Researcher: The target is an aldolase from Rhodobacterales: MLARGAGFDFCLVDMEHGPLGMDALGQIAASGIAAGYPVWGRVSGPASADLARVLDCGASGLIVPHVDSAEDARRIVRACRFAPLGKRSLPAPLPALDYALLPAVKFCEDAGRNVIIAAMIESAAGLEAAPEIAAVEGIDLLVIGTNDLADGLGLRGQPDHTDMRAAFHRVAQAAAHHGKDFGVMGLPPHLVKSHAPDATWIVATNDTNLMIEGGATAIGRFCN

The starting nanobody, numbered sequentially along its chain, is: QVQLVESGGGLVQVGGSLRLSCVVSGSEFDDPYVGWYRQAPGKRREMVADIWRNLPPMYAGSVKGRFTISRDNAKKTSYLQMNNVKPEDTGVYYCRLISDGDYWGQGTQVTVSS

Here is the predicted structure of the unmutated complex.
């Protein structure tokens, strides 16, 4: 509720780098559904056992880090999409559908339409494979993980380096060529115009930074 | 001062070939991002091809298999080889360099006649 009141478009539950588990995600997603507010989950990678479970808990979006190949992307789709695109199991009625009892065909169509699946590009291998990853039907969004990508390119702490700028533009072009959306995580705000002018999805901050910077951000809104 | 100069445009018959060149001056040229873009009459500028570092080149679907992008670091030059050209390839072709900034050439006209 506070994130909505602050003007954020969605809340990300990060299960990769934090202590939060499926119980926390389930409660946050249920609250998000009740409030009409999108909740996303980030899992540990393409091989995570939690890919479909995050969606079954009522998350509107899934971020999968460490996508290094089209094969990784196809593995995600297999787990996260219902037939014919994938092999996601038919669950009990879902929170995202208000626990409606539906015929199986209608259920799969409605649950599939309500989710966004993001592949995170954050390595040299993922960068090279970005066109093939973007081509995979069932992936909706490519997201750059800025800090890990910089590290993978030998540019740690240098997000303003020309090679980072080029990498961002190349991933954005790969996504656009296949009619997919493009997003960024961990990009300093002053670099968005130069590196990611076409981004439609941005992770702006986290709860730790919100506690430190949140007062300044709120005060800054009143000073503009 | 960075300059990009395109050349090699002109009139070409359907099914023919052209080779465009983009010579870069005033910048380092060590496998930088170089893109070729085009603007057809009455349309927006679109990406045709790009090349960067040792990554595979990317191509627009409409030109894949017909066009080839390349570069020569010693000459600070990028090339666009256009084969089997079609009427829809008509337009102004622009070179783009991403280095310490985002730079564009002034463009070269390509006209495909039947």
């Amino acid at each position: 509720m506070l994130a909505r009141g602050a003007g954020f478009d969605f809340c990300l539950v990060d299960m990769e780098h934090g202590p939060l588990g499926m119980d926390a995600l389930g409660q946050i997603a249920a609250s998000g559904i009740a409030a009409g507010y999108p909740v996303w989950g980030r899992v540990s990678g393409p091989a995570s056992a939690d890919l479909a479970r995050v969606l079954d808990c009522g998350a509107s979006g899934l971020i999968v880090p460490h996508v290094d190949s089209a094969e990784d992307a196809r593995r995600i789709v297999r787990a996260c999409r219902f037939a014919p695109l994938g092999k996601r199991s038919l669950p009990a009625p879902l929170p995202a559908l208000d626990y409606a009892l539906l015929p199986a065909v209608k259920f799969c169509e409605d649950a599939g339409r309500n989710v966004i699946i993001a592949a995170m590009i954050e390595s040299a291998a993922g960068l090279e494979a970005a066109p093939e990853i973007a081509a995979v039907e069932g992936i909706d969004l490519l997201v750059i993980g800025t800090n890990d990508l910089a590290d993978g390119l030998g540019l740690r702490g240098q997000p303003d380096h020309t090679d980072m700028r080029a990498a961002f533009h190349r991933v954005a072009q790969a996504a656009a060529h296949h009619g997919k959306d493009f997003g960024v995580m961990g990009l300093p705000p002053h670099l968005v115009k130069s590196h990611a002018p076409d981004a439609t999805w941005i992770v702006a901050t986290n709860d730790t930074n919100l506690m430190i910077e949140g007062g300044a951000t709120a005060i800054g809104r009143f000073c503009n | 001062q960075v300059q990009l100069v395109e050349s090699g445009g002109g009139l070409v018959q359907v099914g023919g070939s052209l080779r465009l060149s983009c010579v870069v001056s005033g910048s380092e040229f060590d496998d930088p991002y170089v893109g070729w873009y085009r603007q057809a009459p009455g349309k927006r500028r679109e990406m045709v091809a790009d090349i960067w570092r040792n990554l595979p080149p990317m191509y627009a679907g409409s030109v894949k298999g017909r066009f080839t992008i390349s570069r020569d670091n010693a000459k600070k030059t990028s090339y666009l080889q256009m084969n089997n050209v079609k009427p829809e390839d008509t337009g102004v072709y622009y070179c783009r360099l991403i280095s310490d900034g985002d730079y564009w050439g002034q463009g070269t006209q390509v006209t495909v006649s039947s």

Modeller: All structures and binding outcomes here are computed predictions, not measurements.

Researcher: If P32R/P56S went into the binder, would the complex be more or less stable?

Modeller: More stable, as predicted, so this becomes the current lead. In CDR1, P32 has no steady contact, whereas arginine forms a salt bridge with target D163. In CDR2, serine keeps proline's backbone hydrogen bond to target R170 and replaces packing against target E128 with backbone and side-chain hydrogen bonds. Both suit these acidic partners, and either could explain the gain.

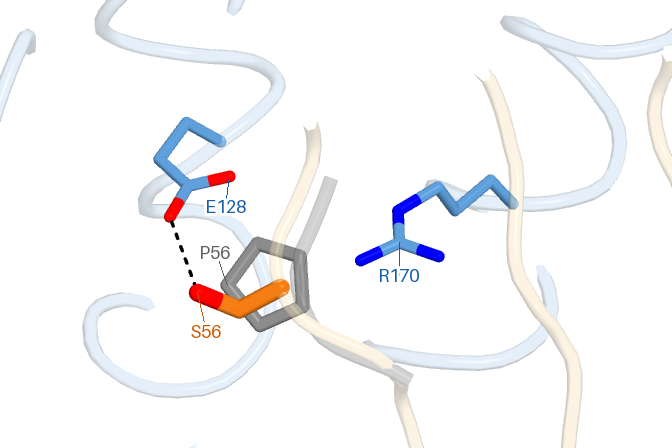
P56S beside target E128 and R170, with the old side chain gray, the new one orange and target residues blue. These views use one predicted model apiece and draw its polar contacts as dashes; the text counts only contacts that most of the models share.

Researcher: Is binding preserved in the L55Q/S99N variant?

Modeller: No, predicted binding is greatly reduced, with no reliable placement on the target. In the current lead, CDR2's L55 rests against target L127, E128 and R170, and CDR3's S99 makes a backbone hydrogen bond to target T162. Polar glutamine may suit leucine's niche poorly, though asparagine could also contribute.

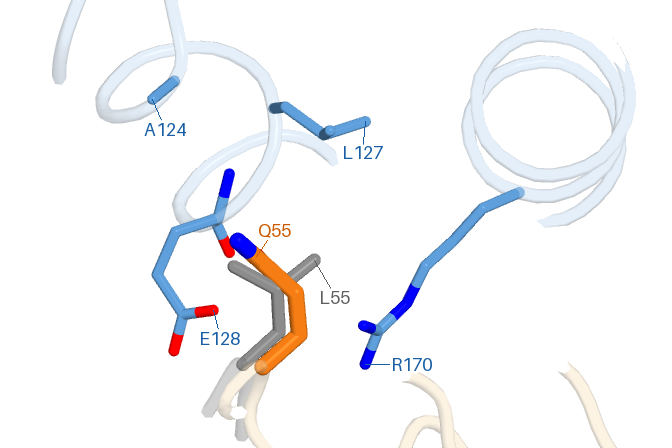
L55Q with target A124, L127, E128 and R170.

Researcher: Is Y33R/Y59F an improvement over the current lead?

Modeller: No, it's a large predicted step backward, and the complex is uncertain. CDR1's Y33 lies against target A166, while CDR2's Y59 only grazes target H177. Arginine would bring positive charge near target R165 and R170, a plausible cause that this pair doesn't isolate.

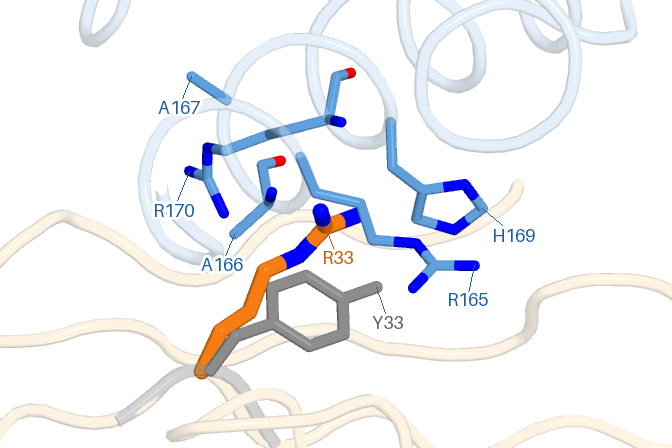
Y33R laid onto the earlier design's pose, with target R165, A166, A167, H169 and R170.

Researcher: Would ordering D100S/G101A give me a better binder than I have now?

Modeller: No, a worse one is expected, without a dependable binding arrangement. Both original CDR3 residues merely brush target T162, so the contacts don't explain the loss.

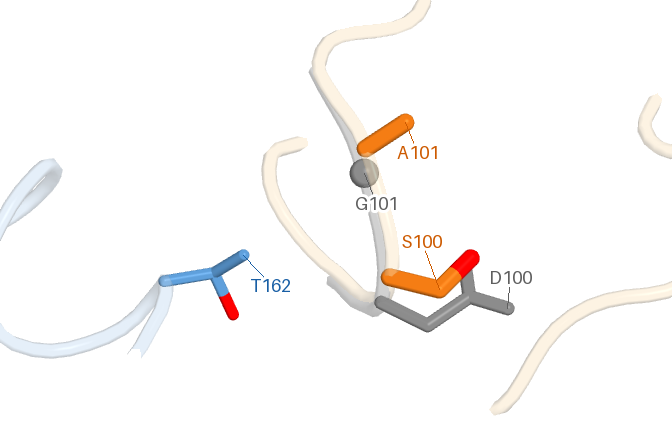
D100S/G101A near target T162.

Researcher: Is L55I/S99T likely to harm binding?

Modeller: Yes, it's predicted to be very harmful, and no convincing complex emerges. Both replacements keep similar chemistry but branch close to the backbone. That might disturb binder L55's fit against target L127, E128 and R170, or binder S99's backbone bond to target T162.

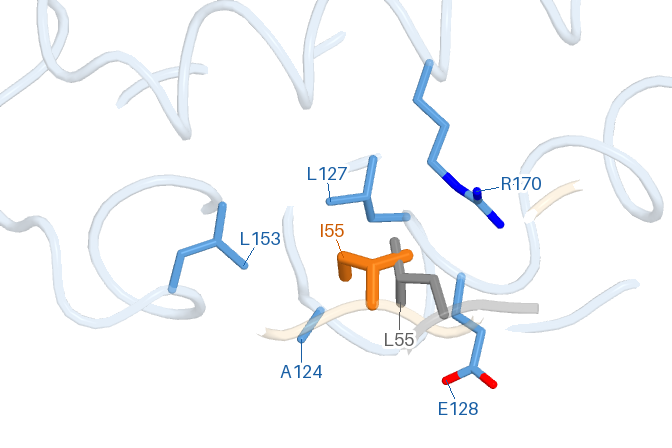
L55I with target A124, L127, E128, L153 and R170.

Researcher: Would D50K make the complex more or less stable?

Modeller: Much less stable in the prediction, with the binder's placement unresolved. CDR2's D50 forms a salt bridge with target R170. Lysine reverses the charge and lengthens the side chain, probably replacing attraction with repulsion and crowding.

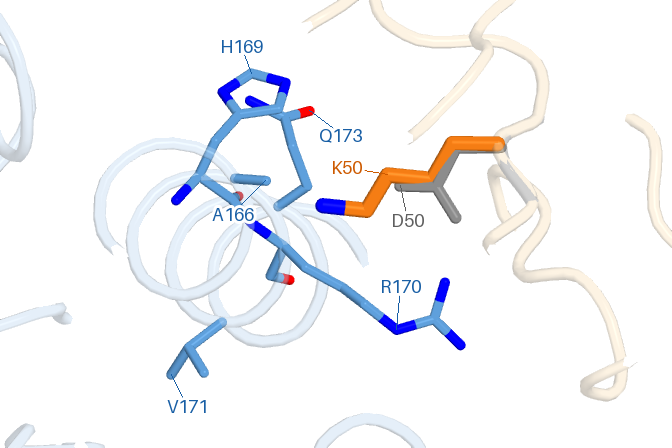
D50K overlaid on the earlier design's pose, with target A166, H169, R170, V171 and Q173.

Researcher: Does the D31G/L55F variant preserve binding?

Modeller: Predicted binding is preserved and improved, making this the current lead. CDR1 position 31 has no steady contact before or after. Phenylalanine keeps leucine's partners and also reaches target A124, suggesting the larger nonpolar ring fits well, although glycine may contribute indirectly. Binder I98 loses contact with target A166, and binder D50 loses its salt bridge to target R170, so that bridge appears dispensable.

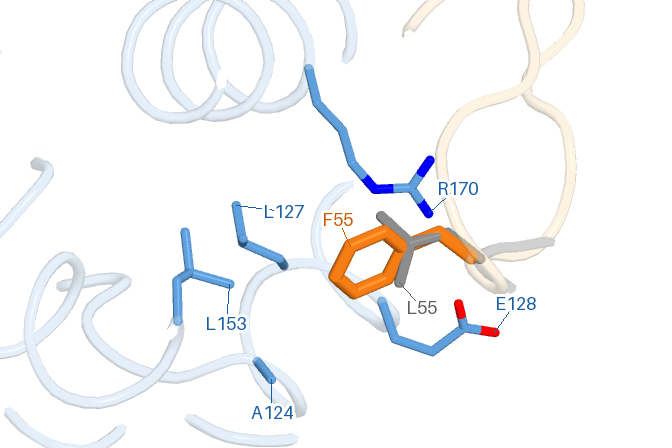
L55F with target A124, L127, E128, L153 and R170.

Researcher: Does R53L/M58E improve on the current lead?

Modeller: No, it's a big step backward in modelled binding, with no trustworthy arrangement. In CDR2, R53 pairs with target D163, and M58 nestles against target P131, R170, Q173 and A174. Leucine cannot form that salt bridge, while glutamate puts charge into a partly nonpolar patch. Either could hurt.

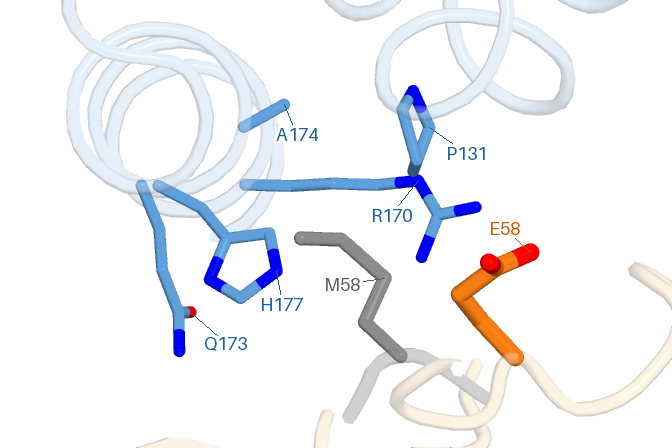
M58E with target P131, R170, Q173, A174 and H177.

Researcher: Would I get a better binder by ordering Y59H?

Modeller: No, an equivalent one is predicted, so the current lead stays. Histidine, like tyrosine, only skims target H177, suggesting little depends on which ring sits here.

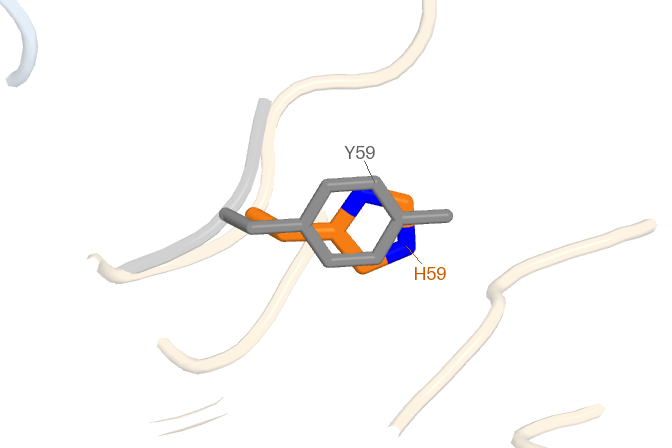
Y59H, with no target residue close enough to be drawn.

Researcher: Is S56A/I98V likely to be harmful?

Modeller: Yes, severe harm is predicted, and the binder has no clear placement. Alanine lacks the hydroxyl that binder S56 offers target E128. Valine shortens CDR3's I98, which sits against target T162 and R165. Both could loosen the interface, but this round cannot separate them.

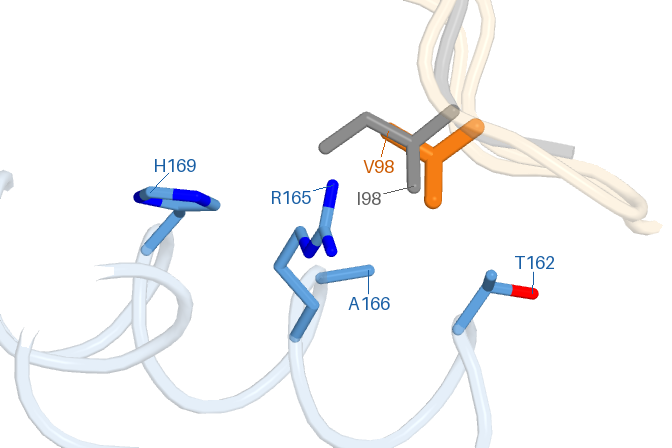
I98V with target T162, R165, A166 and H169.

Researcher: With Y33M in the binder, would the complex be more or less stable?

Modeller: About equally stable, by prediction, so it isn't carried forward. Flexible methionine keeps tyrosine's contact with target A166 and adds H169, while binder W52 gains packing against target R170. The aromatic ring seems unnecessary, and the added contacts bring no clear benefit.

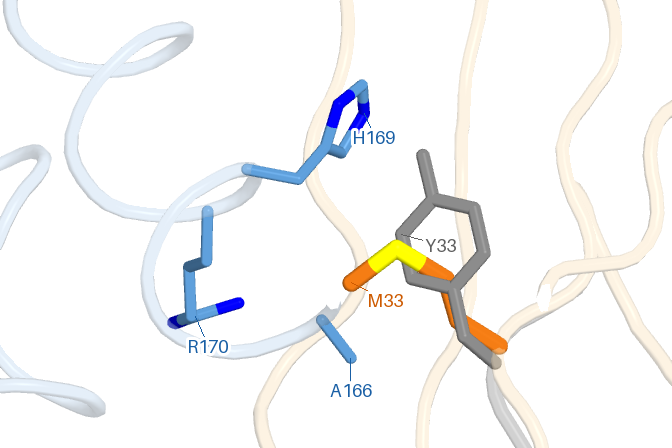
Y33M with target A166, H169 and R170.

Researcher: Is binding preserved with R53G/S99D?

Modeller: Yes, essentially preserved in the prediction, leaving the current lead unchanged. Aspartate keeps serine's backbone bond to target T162. Glycine has no steady contact, and the salt bridges from binder R53 and R32 to target D163 disappear. Binder W52 may compensate by hydrogen bonding to D163 and contacting target R170. This makes M58E the likelier culprit in R53L/M58E, without proving it.

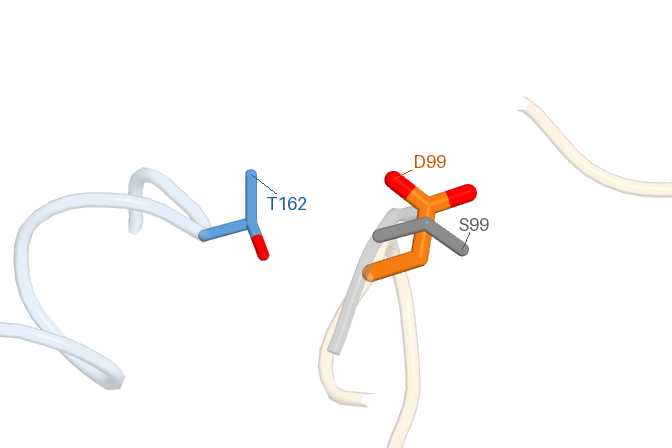
S99D beside target T162.

Researcher: Is S56A alone an improvement over the current lead?

Modeller: No, it's a predicted step backward. Serine's hydrogen bonds to target E128 and R170 vanish, leaving alanine just brushing R170, and binder F55 loses target A124. The hydroxyl probably helps seat this part of CDR2. The drop is smaller than with S56A/I98V, suggesting valine adds damage there.

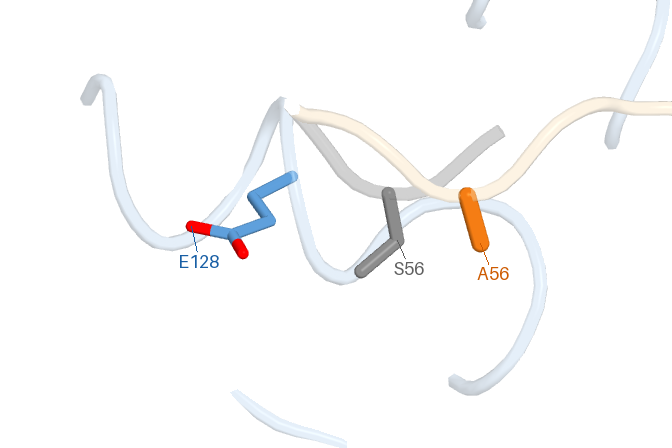
S56A beside target E128.

Researcher: Would ordering S56Y/I98Y give me a better binder?

Modeller: No, a far worse one is expected, with no credible complex. Tyrosine has a hydroxyl, but probably holds it too far out to reproduce serine's bond to target E128. At binder position 98, its ring may crowd target T162 and R165, where isoleucine fits. Their separate effects are unknown.

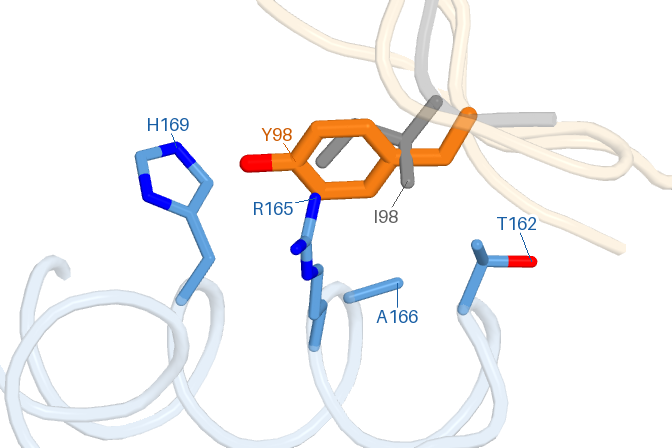
I98Y with target T162, R165, A166 and H169.

Researcher: Is Y33P likely to harm binding?

Modeller: No, it's predicted to be highly beneficial, and becomes the current lead. Proline keeps tyrosine's contact with target A166 and adds H169. Methionine does that too, so the gain may instead come from proline's compact, rigid ring letting the binder settle differently.

Binder D50 now hydrogen bonds to target H169. In the framework, Y37 bonds to target Q173, and G61 makes a backbone bond to target H177. These apparently outweigh losing binder R32's salt bridge to target D163, F55's contact with target A124 and M58's with target Q173.

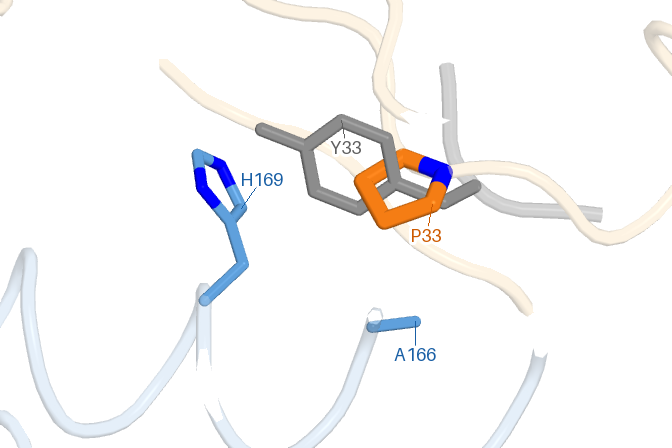
Y33P with target A166 and H169.

Researcher: If R96V/D102H went in, would the complex be more or less stable?

Modeller: Far less stable, as modelled. In CDR3, R96 lies against target H169, whereas the shorter valine makes no lasting contact. Binder position 102 goes from grazing target R165 to grazing H169. Binder P33 loses target H169 and binder M47 loses target H177, despite a new backbone bond from S99 to target R165. Arginine's reach may support this arrangement, but losing aspartate's charge could matter too.

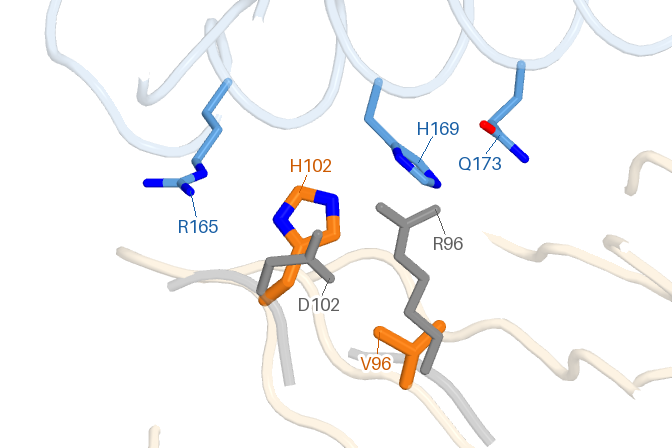
R96V/D102H with target R165, H169 and Q173.

Researcher: Which design is best overall?

Modeller: The one carrying D31G/P32R/Y33P/L55F/P56S, which has a confidently modelled interface and is predicted to bind far better than the start: QVQLVESGGGLVQVGGSLRLSCVVSGSEFDGRPVGWYRQAPGKRREMVADIWRNFSPMYAGSVKGRFTISRDNAKKTSYLQMNNVKPEDTGVYYCRLISDGDYWGQGTQVTVSS

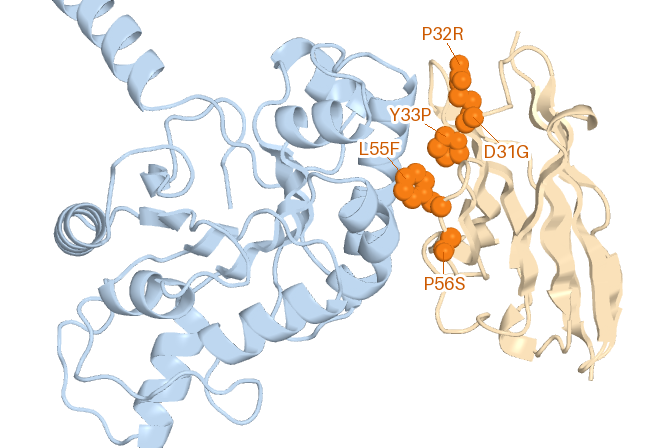
The whole final complex, with the target pale blue, the binder pale orange and side chains that differ from the start as orange spheres.

Researcher: What does this target want from a binder?

Modeller: The predictions favor nonpolar packing against its helices, supported by hydrogen bonds. The clearest preferences in the binder are compact proline at 33, against target A166 and H169, and small, hydroxyl-bearing serine at 56, facing target E128.

Paired substitutions give weaker support for phenylalanine at 55, methionine at 58, isoleucine at 98 and arginine at 32 and 96. Binder W52 spreads its ring across target L127, D163, A166, A167 and R170, while framework Y37, M47 and G61 engage target Q173 or H177, though none is varied here.

The predictions argue against lysine at binder position 50 and removing the hydroxyl at 56. More tentatively, they disfavor positive charge at 33, polar or beta-branched residues at 55, negative charge at 58, resizing 98 and shortening 96. Individual salt bridges appear negotiable, while overall fit seems to matter more.